Mutating an antibody against a Cohnella DUF3906 family protein

The starting design was an antibody Fv that sat across a helix and a strand of its target, a DUF3906 family protein from Cohnella. All structures and binding outcomes described here were computed, and none was measured.

Target sequence: MFLYKLEVALEDKTVFMIVMGDSDEEVMNEAESHLSKYFVVPPKVREIVLVEKKRANKGAAYVLDRD

Starting heavy and light variable domains: VH: QVQLQESGPGLVKPSETLSLTCTVSGGSISSRSWTWIRQPPGKGLEWIGYIDDDGDTKYNPSLKSRVTISVDTSKSQFSLKLSSVTAADTAVYYCATEGDDDGYVQGLMGVWGHGTTVTVSS VL: DIQMTQSPSSVSASVGDRVTITCRASQGIYTSLAWYQQKPGKAPKLLIYAAKKLQSGVPSRFSGSGSGTDFTLTISSLQPEDFATYYCQQSFYKVITFGQGTKVEIK

Folding the sequences together gives this model.
Amino acid sequence: MFLYKLEVALEDKTVFMIVMGDSDEEVMNEAESHLSKYFVVPPKVREIVLVEKKRANKGAAYVLDRD
Amino acid sequence: QVQLQESGPGLVKPSETLSLTCTVSGGSISSRSWTWIRQPPGKGLEWIGYIDDDGDTKYNPSLKSRVTISVDTSKSQFSLKLSSVTAADTAVYYCATEGDDDGYVQGLMGVWGHGTTVTVSS
Amino acid sequence: DIQMTQSPSSVSASVGDRVTITCRASQGIYTSLAWYQQKPGKAPKLLIYAAKKLQSGVPSRFSGSGSGTDFTLTISSLQPEDFATYYCQQSFYKVITFGQGTKVEIK
């Protein structure tokens, strides 16, 4: 089990997505579904980039720095 | 930094079982996936399989009926057994794992052993 | 099964040249692609992961690009120590596959 950090380029902005999964295939195939649940109108996805992954051990985290 | 060293017989007879050990030093054997790769003389890399940190294995479909990968945490070792070998199994065998600095573990081999040559011959 | 096809099979170039190696996946793999360098008699060395990220300690003359099915490894200014065979590897599926390799020869 891994904790993934994805960078998703949309038409007008970039979002980060944190996803748990067992493989890159599983996580990437689920990514657009997660976007559809979050946004009222399904966004056009330009690119999905795997930024990082690490083992999803207790206490694993990514820090997302926002000003 | 974790270091890896392959060991085992350099010569194996046809139809017997090839058995290799990878000894892990300079780091923990836990919380990593452990991979075996081979390279026949003059040819490219062929992935054999891995064992992950929860004991789950995944094998190359072309080999999976003959392959067993296991780990012995008390000896800081993981092993490869390949049954019913033929001349086509002659290769350099590498063990590998992820490096310490990226956490990107599946399918990535940031640390490799030195390789051990196995010849299958009568 | 996913197949990884590299081109060219070999390239001869001079020190200082820009060298480009391509890798094509038979199915889309997003950016789940790595590049390895192997010198004769030695184990492979990871150069690039996630299509474009440099592994620690890898010189900045190496770069990777691409997503989906078409990927490129570029050496911006070839050095004598870059004589090697280069392999791409997909990590999108749990079953791992390598490309067949590209040999770079220094003239």

Residues are numbered sequentially along each chain, not by an antibody convention. On the target's helix, light Phe92 packed against Asp24, Glu25 and Met28, while light Ser32 hydrogen-bonded to Asp24. Light Tyr30 bridged target Met28 and the strand residue Ile48. Further along the strand, heavy Tyr104 rested on target Leu50, and heavy Asp53 and Glu98 formed salt bridges with target Arg55. Each trial was made from, and compared with, the best design so far, called the parent.

The first trial combined light p.Tyr30Asp and p.Ser32Phe in CDR-L1. Of parent and variant, the better predicted binder was the parent, by far. The variant could not be placed reliably on the target. It had traded a ring lying on target Met28 and Ile48 for a charge, and a small hydrogen-bonding partner of target Asp24 for a bulky ring. Either could have been costly.

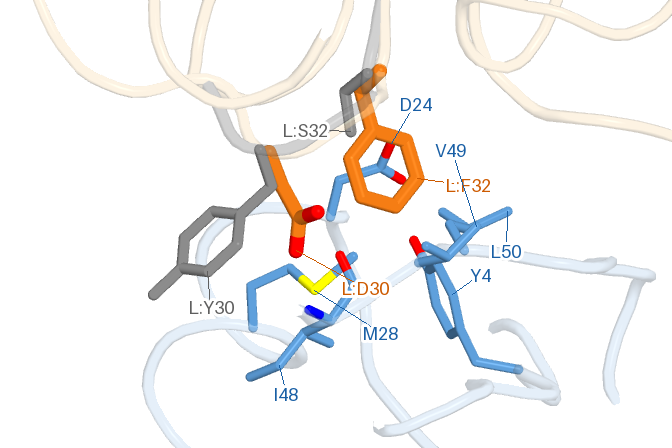
Light p.Tyr30Asp and p.Ser32Phe laid onto the parent's pose, with old side chains gray, new ones orange and target residues, including Asp24, Met28 and Ile48, blue. These views use one predicted model apiece and draw its polar contacts as dashes; the description keeps to bonds found in a majority of the models.

Trial 2 made light p.Tyr30Gln alone, which was predicted to weaken the interaction. Again no dependable pose emerged. Glutamine is uncharged but lacks tyrosine's broad face, suggesting that the nonpolar patch of target Met28 and Ile48 suited a ring better.

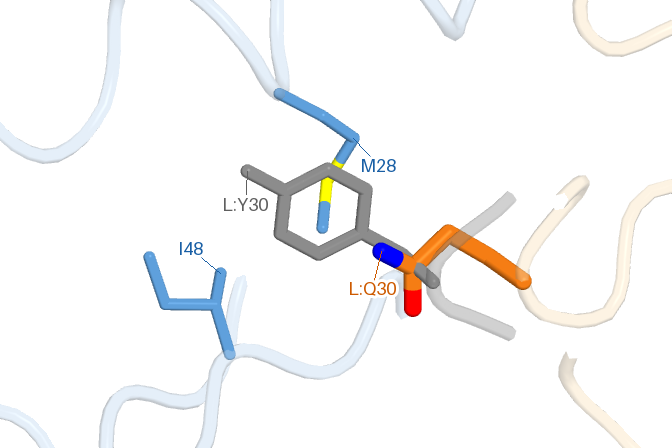
Light p.Tyr30Gln beside target Met28 and Ile48.

With light p.Tyr93Ser in CDR-L3, the binder of trial 3 appeared in the model to outbind the parent. The tyrosine had packed against target Glu25, whereas serine only grazed it. A small polar group may have been an easier neighbor for that acid, though the contacts alone did not explain the gain. This variant became the parent.

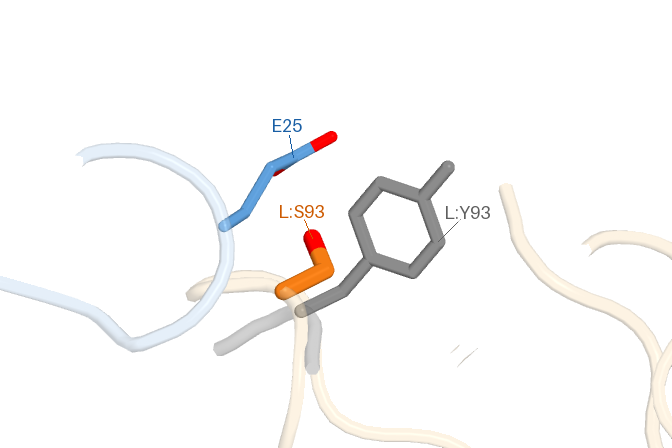
Light p.Tyr93Ser beside target Glu25.

Trial 4 paired light p.Thr31Ile in CDR-L1 with light p.Phe92Ile in CDR-L3. One would expect this variant to bind far more weakly than the parent. Its pose was uncertain. Thr31 had only brushed target Leu50, but Phe92 had covered the helix and made a backbone-to-backbone hydrogen bond with target Glu25. Losing the ring was the likelier cause, although the pairing left that open.

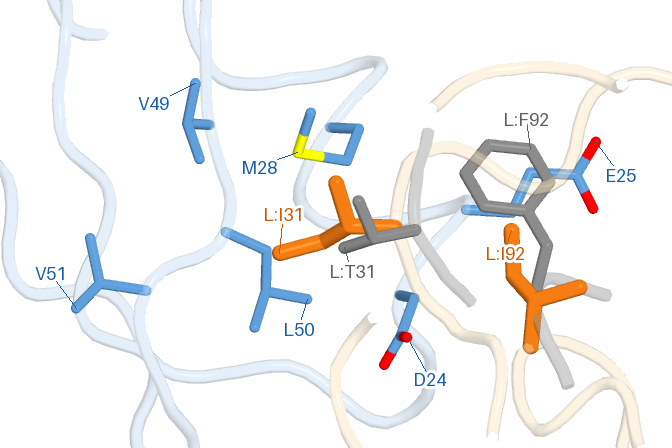
Light p.Thr31Ile and p.Phe92Ile with target Asp24, Glu25, Met28 and Leu50.

Trial 5 introduced heavy p.Tyr104Trp in CDR-H3, and neither variant nor parent was the clearly better predicted binder. In this parent the tyrosine made only slight contact with target Lys53, and the tryptophan packed on target Glu52. The strand apparently accommodated either ring, and tyrosine was kept.

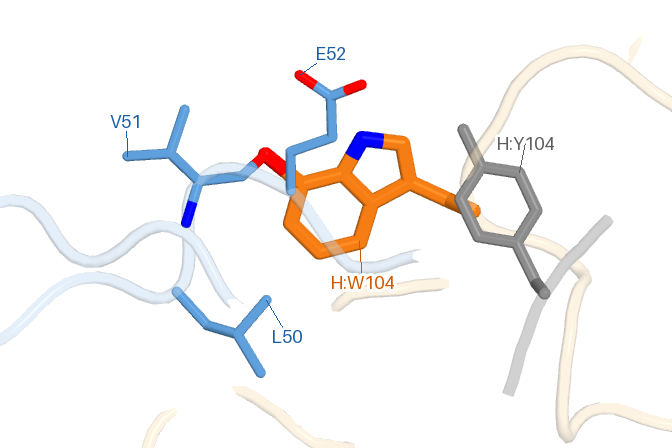
Heavy p.Tyr104Trp near target Leu50, Val51 and Glu52, with the parent laid onto the new pose.

In trial 6, heavy p.Asp52Gly in CDR-H2 together with light p.Thr31Val greatly weakened the predicted interaction. Heavy Asp52 had formed a salt bridge with target Arg55, and glycine held no lasting contact. Valine skimmed target Leu50 just as threonine had. This pointed to the missing carboxylate, without isolating it.

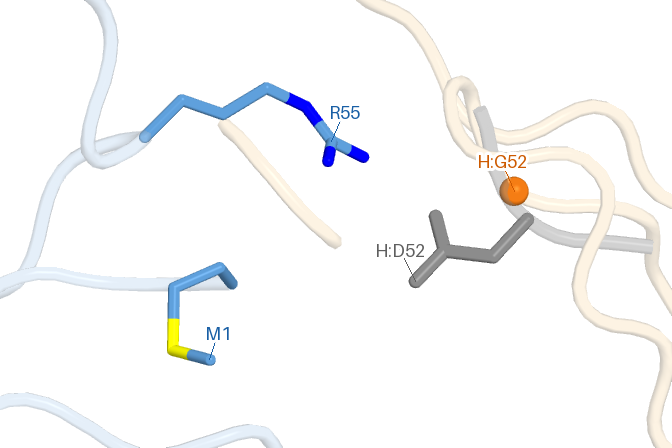
Heavy p.Asp52Gly with target Met1 and Arg55.

With light p.Ser91Leu in CDR-L3, the binder of trial 7 was predicted to underperform the parent. Both side chains only grazed target Asp24, so the contacts offered little explanation. Nonpolar bulk may have been a poor fit beside that charged residue.

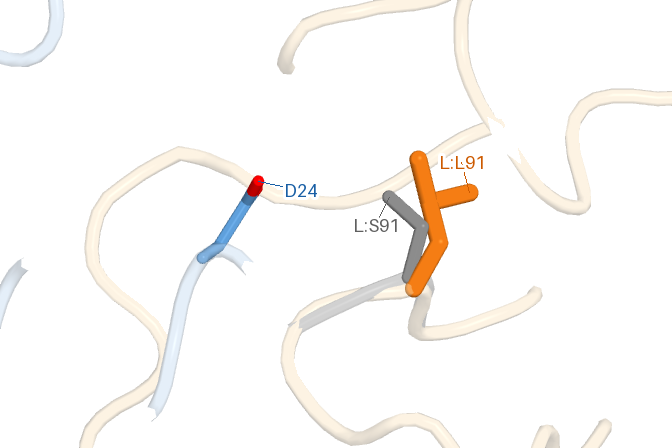
Light p.Ser91Leu beside target Asp24.

Trial 8 combined heavy p.Asp100Glu in CDR-H3 with light p.Ser91Asp. One would expect this variant to bind more tightly than the parent. Neither acid at heavy position 100 kept a contact with the target, and light Asp91 lay near the like charge of target Asp24, normally a liability. The gains appeared elsewhere: heavy Tyr104 packed on target Glu52 and Lys54, and heavy Val105 made a backbone-to-backbone hydrogen bond with target Lys53, although heavy Ser31 lost its backbone hydrogen bond to target Arg55. CDR-H3 may have settled more closely along the strand. Neither mutation could be credited alone, and both were carried forward.

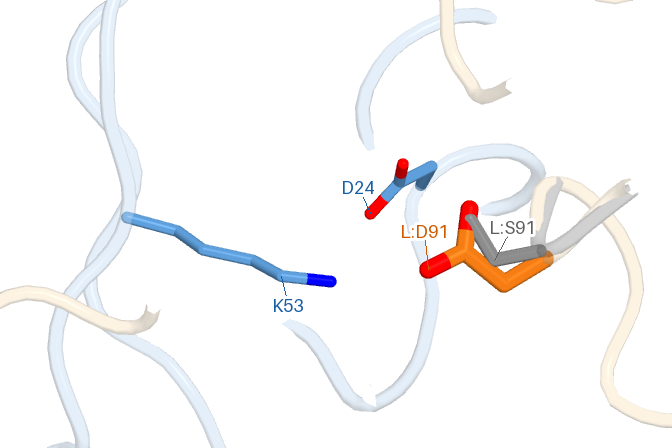
Light p.Ser91Asp with target Asp24 and Lys53.

Trial 9 made heavy p.Tyr104Val and light p.Tyr30Glu. Of the two designs, the parent was by far the better predicted binder. The variant found no reliable pose after losing both the heavy ring that lay on target Glu52, Lys54 and Tyr62 and the light ring on target Met28. Valine has little reach and glutamate is ill suited to nonpolar surface, so both may have contributed.

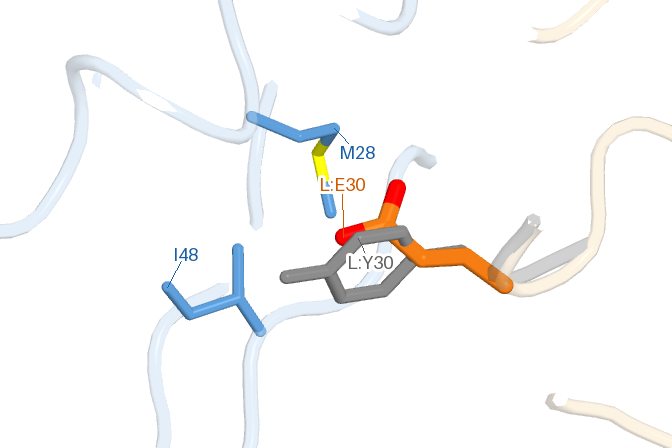
Light p.Tyr30Glu laid onto the parent's pose, near target Met28 and Ile48.

In trial 10, heavy p.Asp102Ser in CDR-H3 left the predicted interaction essentially alone. The aspartate had brushed target Lys54, and serine made no persistent contact, while heavy Asp53 gained a hydrogen bond to the backbone of target Met1. The charge at this peripheral position seemed to matter little, and the parent was retained.

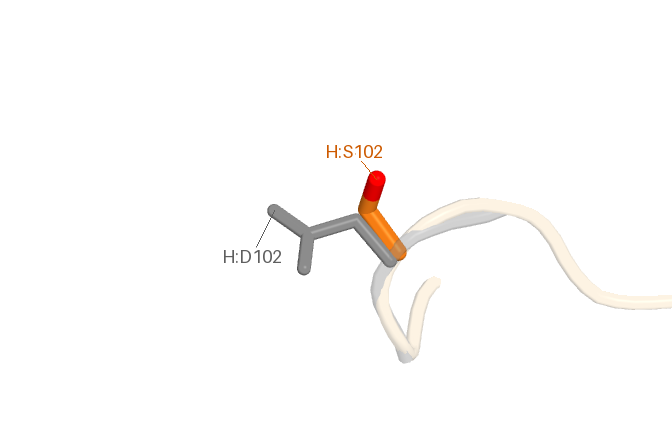
Heavy p.Asp102Ser, with no target residue close enough to be drawn.

With heavy p.Lys58Asn in CDR-H2 and heavy p.Met109Ile in CDR-H3, the binder of trial 11 was predicted to outbind the parent. Neither position held a contact with the target before or after. Heavy Asp53 gained the hydrogen bond to the backbone of target Met1, but that bond had brought no clear benefit in trial 10. The contacts therefore left the improvement unexplained, and an indirect effect on loop shape was only a possibility. Both mutations entered the parent.

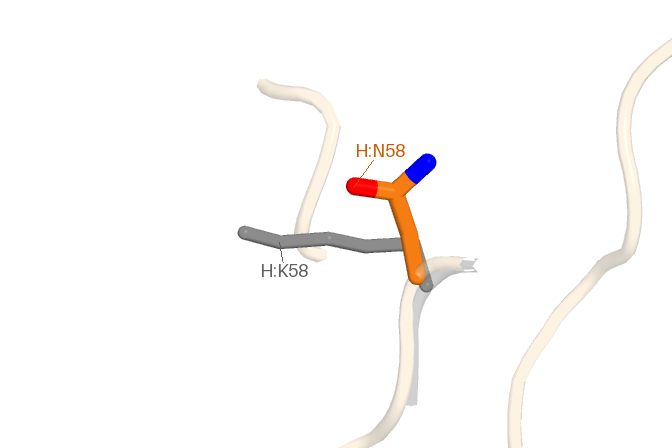
Heavy p.Lys58Asn, with no target residue near enough to be shown.

Trial 12 made heavy p.Glu98Arg in CDR-H3. One would expect this variant to bind far more weakly than the parent. The salt bridge to target Arg55 gave way to two positive charges side by side. Heavy Asp53 also lost its bond to target Met1, and heavy Asp52 and Asp54 no longer lay near target Asp22. Repulsion had probably disturbed the neighboring CDR-H2 contacts as well.

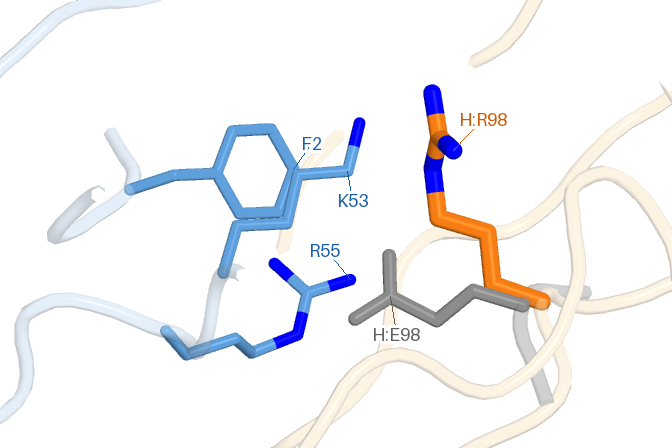
Heavy p.Glu98Arg with target Phe2, Lys53 and Arg55.

Trial 13 paired heavy p.Asp53Ala in CDR-H2 with light p.Tyr30Met, and the better predicted binder was the parent. Alanine gave up the aspartate's packing and salt bridge with target Arg55 and its hydrogen bond to target Met1. Heavy Asp52 lost its salt bridge too. The new methionine still packed on target Met28, but light Phe92 no longer did. A new backbone bond between heavy Gly103 and target Arg55 apparently could not offset these losses, which could not be assigned to one mutation.

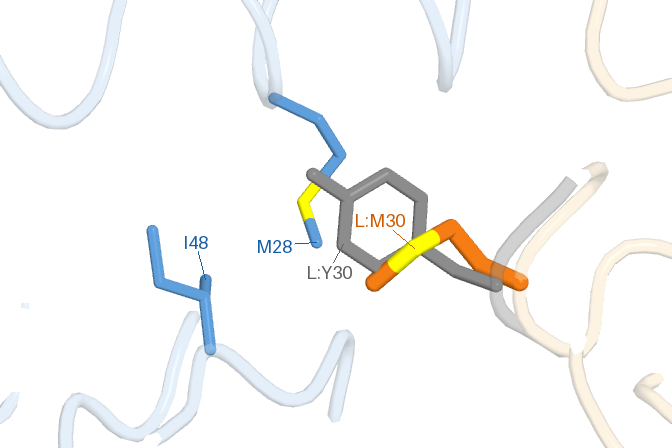
Light p.Tyr30Met beside target Met28 and Ile48.

In trial 14, heavy p.Glu98Lys with light p.Lys94Glu in CDR-L3 sharply weakened the predicted interaction. No trustworthy pose remained. Heavy Glu98 had paired with target Arg55, and light Lys94 had packed on target Asp22 and Ser23 in the loop before the helix. In the parent's arrangement, each reversal would have put like charges together, as arginine had at heavy position 98.

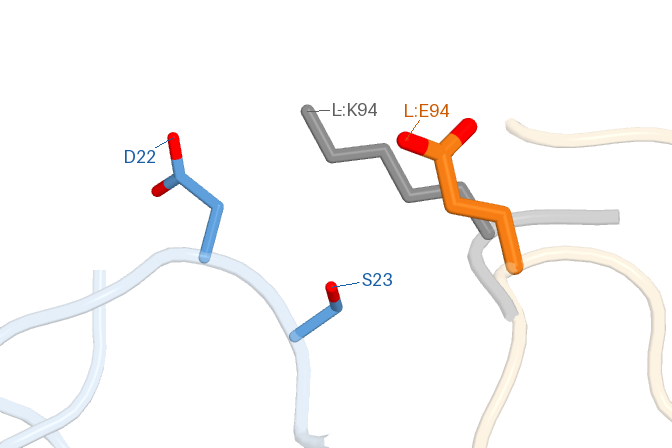
Light p.Lys94Glu beside target Asp22 and Ser23.

With heavy p.Ile109Met, a reversion, and light p.Tyr30Thr, the binder of trial 15 appeared in the model to underperform the parent. Heavy position 109 stayed out of steady contact, and threonine still packed on target Met28. The cost could have come from threonine's smaller surface, from undoing part of trial 11, or from both.

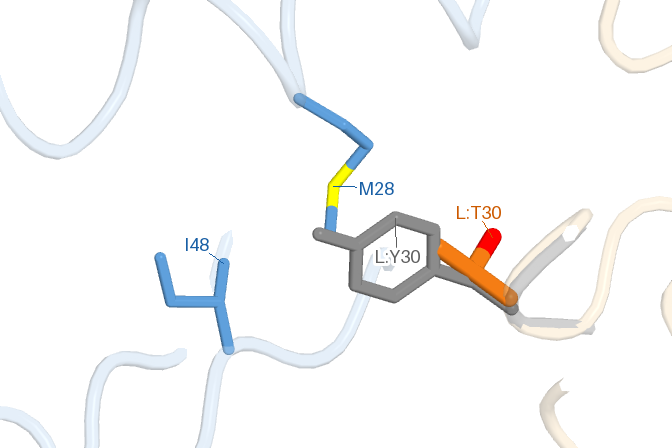
Light p.Tyr30Thr beside target Met28 and Ile48.

Trial 16 made light p.Phe92Asn alone. One would expect this variant to bind far more weakly than the parent. Without the ring that had spanned target Asp24, Glu25 and Met28, the binder could not be positioned with confidence. A short polar amide presumably could not replace that broad nonpolar surface.

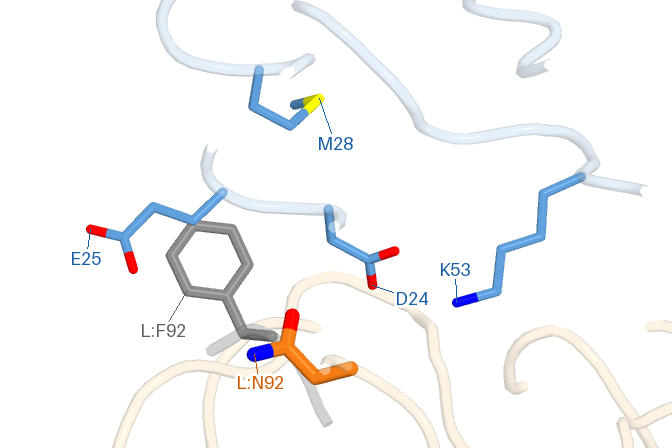
Light p.Phe92Asn with target Asp24, Glu25, Met28 and Lys53.

Trial 17 combined light p.Thr31Tyr and p.Phe92Leu. Of the two designs, the parent was much the better predicted binder. Where threonine had grazed target Leu50, tyrosine hydrogen-bonded to target Glu47 and packed on target Val49. Leucine kept the packing on target Asp24 and Glu25 and the backbone bond to Glu25, but missed target Met28. That loss fitted the other replacements of Phe92, although the new tyrosine might also have contributed.

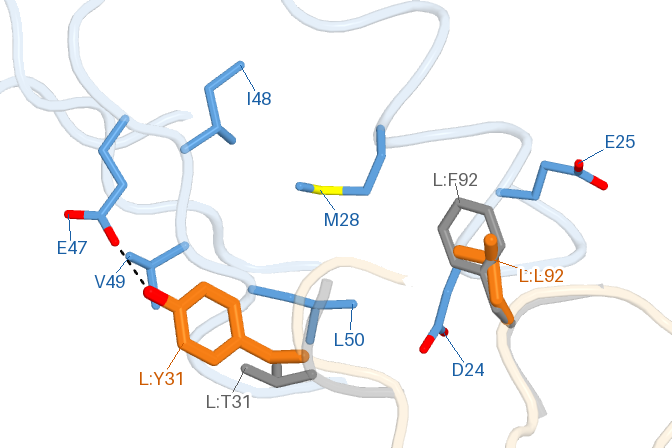
Light p.Thr31Tyr and p.Phe92Leu with target Asp24, Glu25, Met28, Glu47 and Val49.

The best design overall came from trial 11. It carried heavy p.Lys58Asn, p.Asp100Glu and p.Met109Ile with light p.Ser91Asp and p.Tyr93Ser. Its interface was modelled with confidence, and it was predicted to bind far better than the starting design.

Final heavy and light variable domains: VH: QVQLQESGPGLVKPSETLSLTCTVSGGSISSRSWTWIRQPPGKGLEWIGYIDDDGDTNYNPSLKSRVTISVDTSKSQFSLKLSSVTAADTAVYYCATEGEDDGYVQGLIGVWGHGTTVTVSS VL: DIQMTQSPSSVSASVGDRVTITCRASQGIYTSLAWYQQKPGKAPKLLIYAAKKLQSGVPSRFSGSGSGTDFTLTISSLQPEDFATYYCQQDFSKVITFGQGTKVEIK

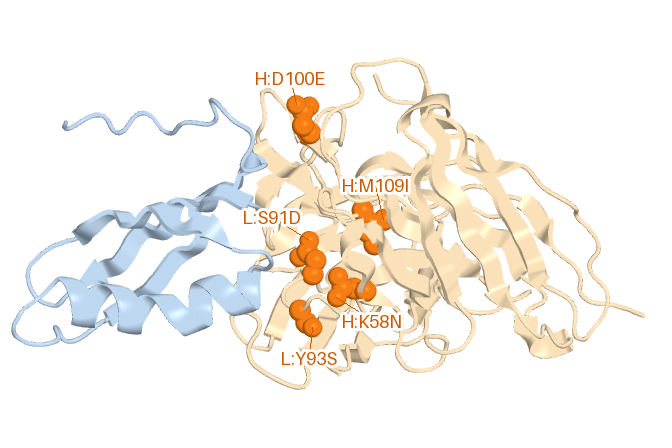
The whole final complex, with the target pale blue, the binder pale orange and side chains that differ from the start as orange spheres.

Against this target, the predictions favored aromatic rings on the helix: light Phe92 across target Asp24, Glu25 and Met28, and light Tyr30 on target Met28. Around them, the best design kept light Ser32 hydrogen-bonded to target Asp24 and light Lys94 against target Asp22 and Ser23, and serine was preferred to tyrosine at light position 93. On the strand, the predictions favored acids at heavy positions 52, 53 and 98 around target Arg55, with Glu98 the only one tested alone. An aromatic residue at heavy position 104 lay along the same strand, beside the backbone bond from heavy Val105 to target Lys53.

The predictions argued against removing the ring at light position 30 or 92, placing leucine at light position 91, and removing or reversing the negative charges facing target Arg55. The computed gains came from peripheral mutations that left these anchors in place.